Nanobody designs against an L-ornithine N(alpha)-acyltransferase

The target is L-ornithine N(alpha)-acyltransferase from Rhodobacterales: MLDKYNFDNFTVRLACDLEEIKAAQRLRYDVFIDEMGANPDFVNHNARLEIDKVDDYCDHLLLIDNNKLEKNMGVVGVYRLLPDHKLPSFSDYYSHEEYDLKNLKASGKKIMELSRSCVHKSYRGGTALTYLWAGLSKYVEYNKIEILFGVASFHGTDPSKIASPLSLLYYKYLAPSDLMVNAKSPNKQRMDLVDLHKIDRVEATKQIPSLIKAYLRIGGFVGKDAYIDRAFNTIDVCMVLDLERANLKRLSAYKKENYFND

The starting nanobody, numbered sequentially along its chain: QVQLVESGGGLVQAGGSLRLSCAASRSDGLIERMGWYRQAPGKQRELVADITILGSTNYADSVKGRFTIARDNAKNTAYLQMNSLKPEDTAVYYCNARVSYFLYVNLWGQGTQVTVSS

Nothing here is measured in an assay; all structures and effects on binding are model predictions.

1. The first design has valine in place of Arg98, threonine in place of Ser100, tyrosine in place of Phe102 and glutamine in place of Leu107, all in CDR3. On the target, Arg98 forms a salt bridge with Glu141, Ser100 touches Ala134, and Phe102 fills a hydrophobic pocket that includes Trp133, Leu136, Tyr215 and Ile218. Leu107 has no lasting contact. The design scores far below the start, the current lead, and yields no reliable pose. A hydroxyl may suit the nonpolar pocket poorly, but no swap is isolated.

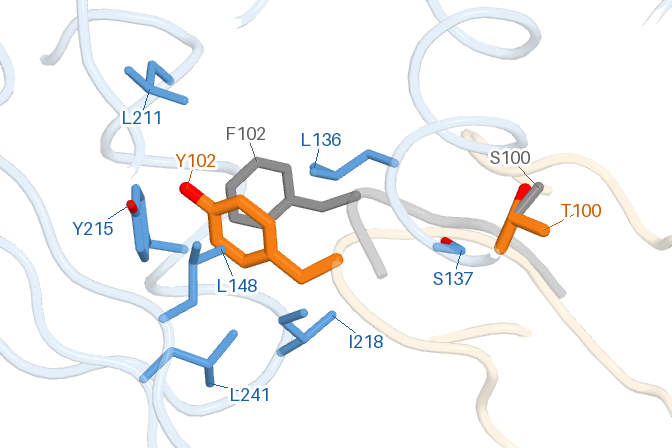
Tyr102 and Thr100 overlaid on the starting pose near target Leu136, Ser137 and Tyr215, with old side chains gray, new ones orange and target residues blue. These views use one predicted model apiece and draw its polar contacts as dashes; the text goes by what most predictions agree on, which may be fewer bonds.

2. Leucine in place of the pocket residue Phe102 is the only swap. The design ranks far lower than the start. The model cannot place it convincingly, so no contacts explain the result.

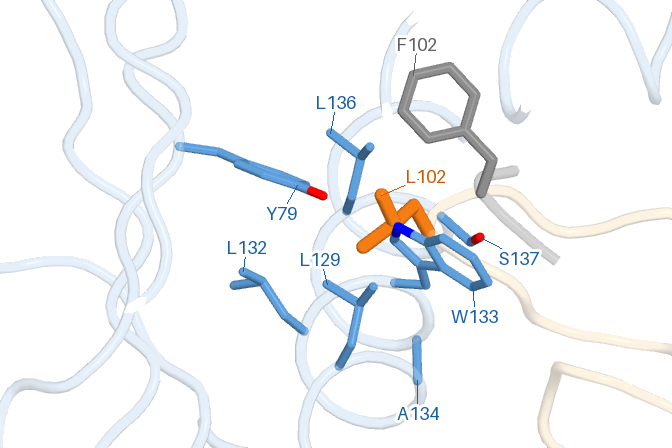
Leu102 overlaid on the starting pose near target Trp133, Leu136 and Ser137.

3. This design combines leucine in place of Arg98, arginine in place of Tyr101, tyrosine in place of Phe102 and alanine in place of Val105. Tyr101 lies against target Trp133, Ala214, Arg217 and Ile218, and Val105 against target Arg250. The set is predicted to be severely damaging, and no dependable complex emerges. It shares Tyr102 and the loss of Arg98 with design 1, while Arg101 might also repel target Arg217.

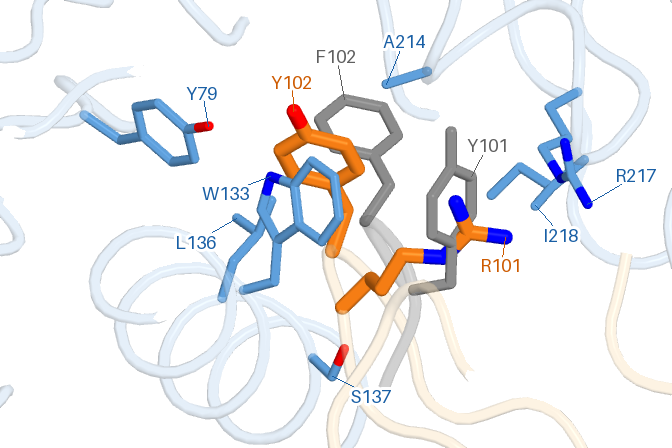
Tyr102 and Arg101 overlaid on the starting pose near target Trp133, Leu136 and Arg217.

4. CDR1 receives glutamine in place of Asp28 and valine in place of Glu32. Asp28 pairs with target Arg217, while Glu32 only grazes target Tyr5 and Ala134. The pair is expected to reduce affinity sharply, and the pose is uncertain. Losing the salt bridge is a plausible cause, though both acids go together.

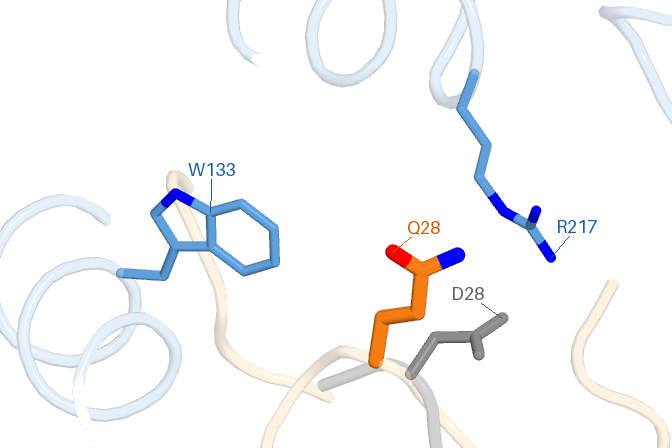
Gln28 overlaid on the starting pose near target Trp133 and Arg217.

5. Valine in place of Leu103 shortens a CDR3 side chain that reaches target Leu136, Val140, Leu148, Ile218, Leu241 and Leu243. The modelled interaction gets stronger, and this becomes the current lead. Val103 keeps only the Val140 contact, but binder Asp28 gains a backbone hydrogen bond with target Thr130, which binder Leu30 now also touches. The smaller residue may let the nanobody settle more closely.

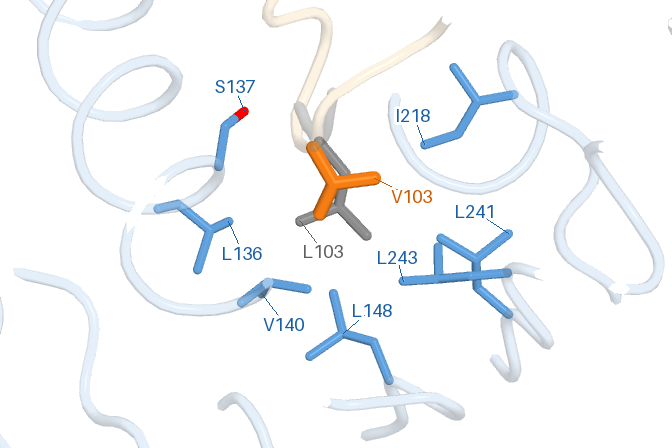
Valine in place of Leu103, among target Leu136, Val140 and Leu241.

6. Glycine in place of Phe102 removes the side chain from the hydrophobic pocket. The design ranks about level with the current lead, which stays. The pose shifts: binder Gly102 and Val103 make backbone hydrogen bonds with target Ser137, Tyr104 loses its own, and Val103 reaches target Leu148. This rearrangement may offset the missing ring.

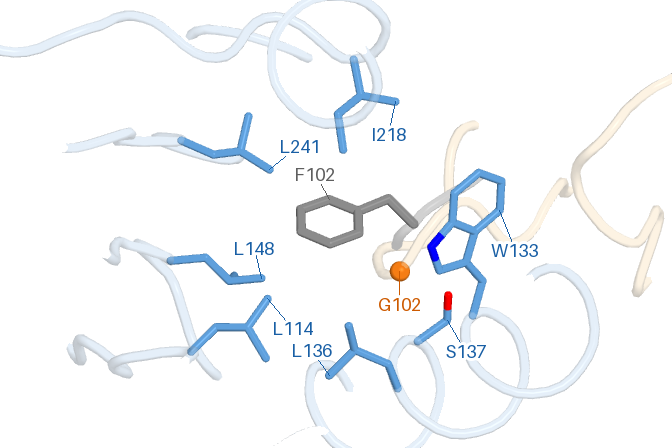
Glycine in place of Phe102, near target Trp133, Leu136 and Ser137.

7. The swaps are leucine in place of Phe102 and phenylalanine in place of Tyr104. Tyr104 rests on target Ser137, Lys138 and Glu141 and hydrogen-bonds to target Tyr5. Together they are predicted to be advantageous, and both enter the current lead. Leu102 occupies much of the pocket, and Phe104 keeps the helix contacts without the Tyr5 bond. Since Leu102 alone fares badly in design 2, its effect seems to depend on Val103, Phe104 or both.

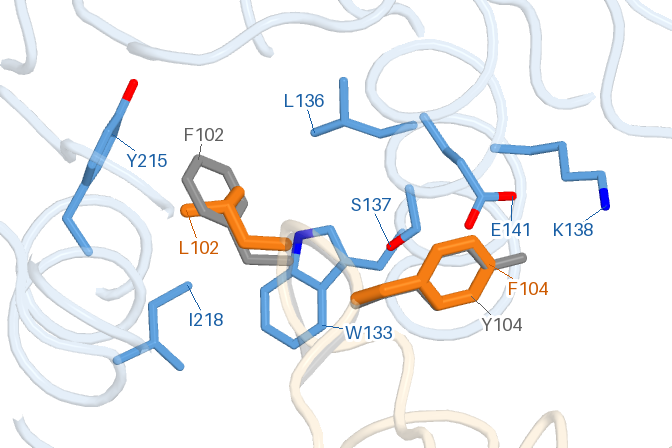
Leu102 and Phe104 beside target Trp133, Ser137, Glu141 and Tyr215.

8. Leucine in place of Tyr101 replaces a ring that touches target Trp133, Ala214 and Ile218 and by now hydrogen-bonds to target Arg217. The swap is predicted to be tolerated, without gain, and is not kept. Leu101 still meets Trp133 and Ile218, suggesting that nonpolar contact here matters more than the hydrogen bond.

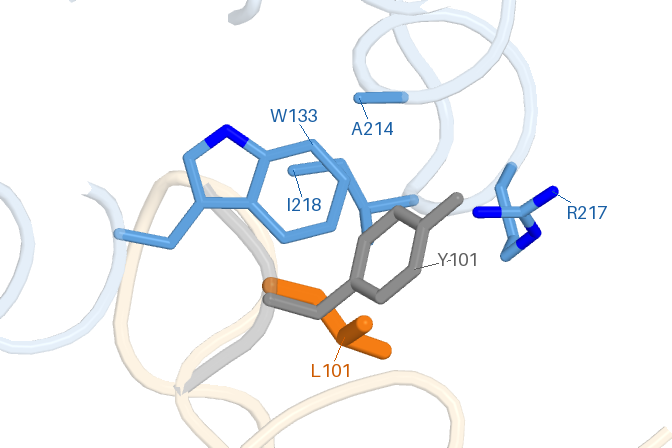
Leucine in place of Tyr101, beside target Trp133, Arg217 and Ile218.

9. CDR2 takes tyrosine in place of Ile53 and asparagine in place of Leu54, where neither old residue steadily touches the target. CDR3 takes alanine in place of Ser100, against target Ala134, and valine in place of Tyr101, beside target Trp133. The design scores above the current lead and replaces it. Tyr53 meets target Phe7, Asn54 brushes target Asn6, Ala100 stays on Ala134, and Val101 covers target Trp133, Ala214 and Ile218. Binder Glu32 gains a salt bridge with target Lys138. A broader interface may explain the gain, but the credit cannot be divided.

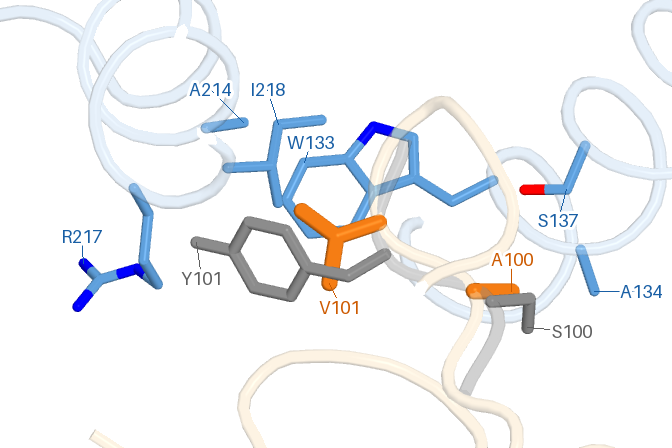
Val101 and Ala100 beside target Trp133, Ala134 and Ile218.

10. Leucine in place of Ala100 and isoleucine in place of Val105 enlarge residues touching, respectively, target Ala134 and target Ile218 and Arg250. The modelled interaction gets much weaker, so neither is kept. Leu100 reaches target Trp133, and Ile105 trades Arg250 for target Ala246 and Asn247. The pose moves, pulling binder Leu30 off target Phe7 and Tyr131 and breaking the Glu32 salt bridge. The added bulk probably displaces the nanobody.

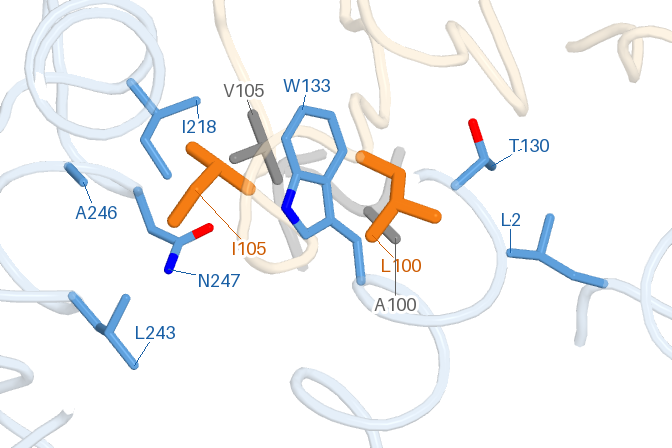
Ile105 and Leu100 near target Trp133, Ile218, Ala246 and Asn247.

11. This design has asparagine in place of Arg98 and leucine in place of Val101. Arg98 pairs with target Glu141 but lies near the like-charged target Lys138; Val101 sits by target Trp133. Predicted affinity is essentially unchanged, and the current lead stands. Asn98 makes no steady contact, Leu101 touches target Trp133 and Ile218, and binder Trp108 gains contacts with target Tyr254 and Phe260. Losing an attraction and a repulsion together may roughly balance.

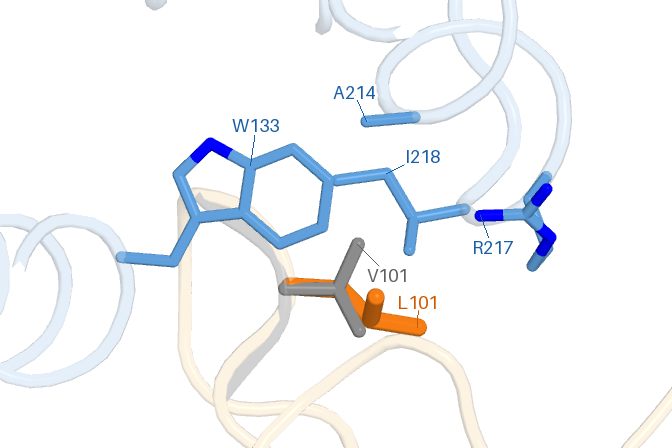
Leucine in place of Val101, beside target Trp133, Ala214 and Ile218.

12. The swaps are valine in place of Leu30, which touches target Phe7, Thr130 and Tyr131, and threonine in place of Val101, on the Trp133 patch. The design scores about the same as the current lead and is set aside. Val30 keeps those partners and adds target Ala134. Thr101 retains only Ile218 from its patch but makes a backbone hydrogen bond with target Ser137, while the Glu32 salt bridge disappears. Gains and losses appear to cancel.

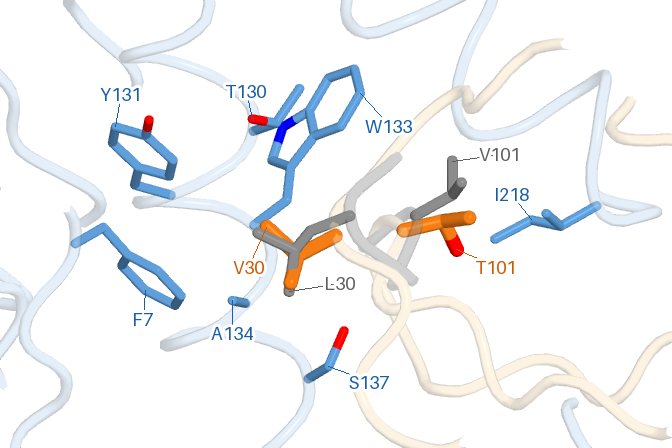
Val30 and Thr101 near target Phe7, Tyr131, Ser137 and Ile218.

13. Histidine in place of Ala100 sets a ring where a methyl group faces target Ala134. The swap is expected to reduce affinity greatly and is dropped. His100 hydrogen-bonds to target Ser137, but binder Phe104 loses its hold on target Ser137, Lys138 and Glu141. Together with design 10, this suggests little room at position 100.

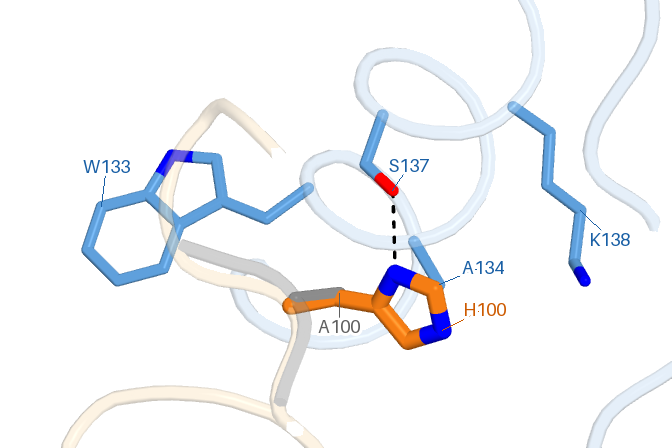
Histidine in place of Ala100, beside target Ala134, Ser137 and Lys138.

14. This design carries phenylalanine in place of both Asp28 and Val101, glutamine in place of Leu102 and histidine in place of Val103. Asp28 pairs with target Arg217, Val101 and Leu102 flank target Trp133, and Val103 touches target Val140, Leu241 and Leu243. It ranks far lower than the current lead and has no trustworthy pose. Polar groups in a hydrophobic site and the lost salt bridge could each contribute.

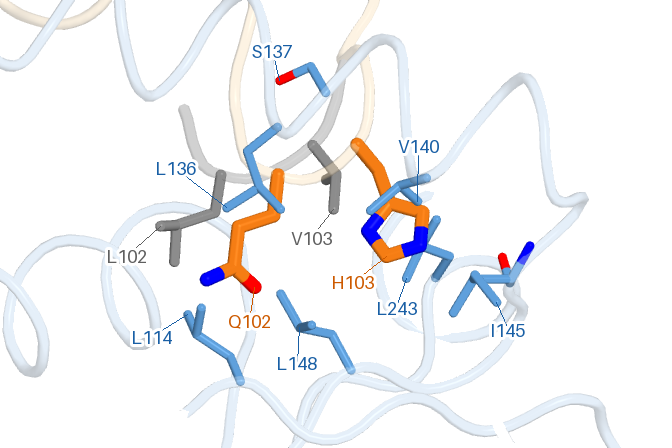
Gln102 and His103 overlaid on the current lead's pose near target Leu136, Val140 and Leu148.

The best overall is design 9, which ranks far higher than the start and has a confidently predicted interface. It carries Tyr53, Asn54, Ala100, Val101, Leu102, Val103 and Phe104: QVQLVESGGGLVQAGGSLRLSCAASRSDGLIERMGWYRQAPGKQRELVADITYNGSTNYADSVKGRFTIARDNAKNTAYLQMNSLKPEDTAVYYCNARVAVLVFVNLWGQGTQVTVSS

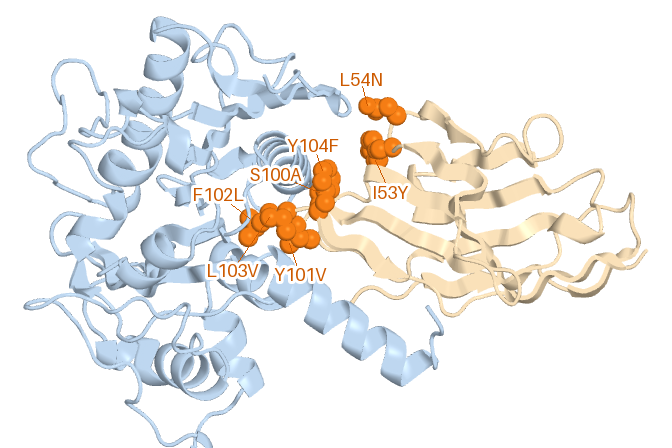
The final complex, with the target pale blue, the binder pale orange and side chains that differ from the start as orange spheres.

The predictions favor a compact, mostly nonpolar CDR3 against the target's helices. Binder position 100 should stay small, opposite target Ala134. Position 101 accepts several uncharged side chains beside target Trp133 and Ile218. Leucine at 102 suits the pocket around target Leu136 and Tyr215 when accompanied by valine at 103 and phenylalanine at 104. Valine is preferred to leucine at 103, and the ring at 104 lies along target Ser137, Lys138 and Glu141.

Around this core, the favored design places binder Leu30 and Tyr53 against target Phe7 and pairs binder Asp28 with target Arg217. The salt bridges of binder Glu32 and Arg98 appear more dispensable. The predictions argue most clearly against bulk at position 100. Removing Asp28 or putting polar side chains at 102 and 103 also looks unfavorable, though those swaps are seen only in combination with others.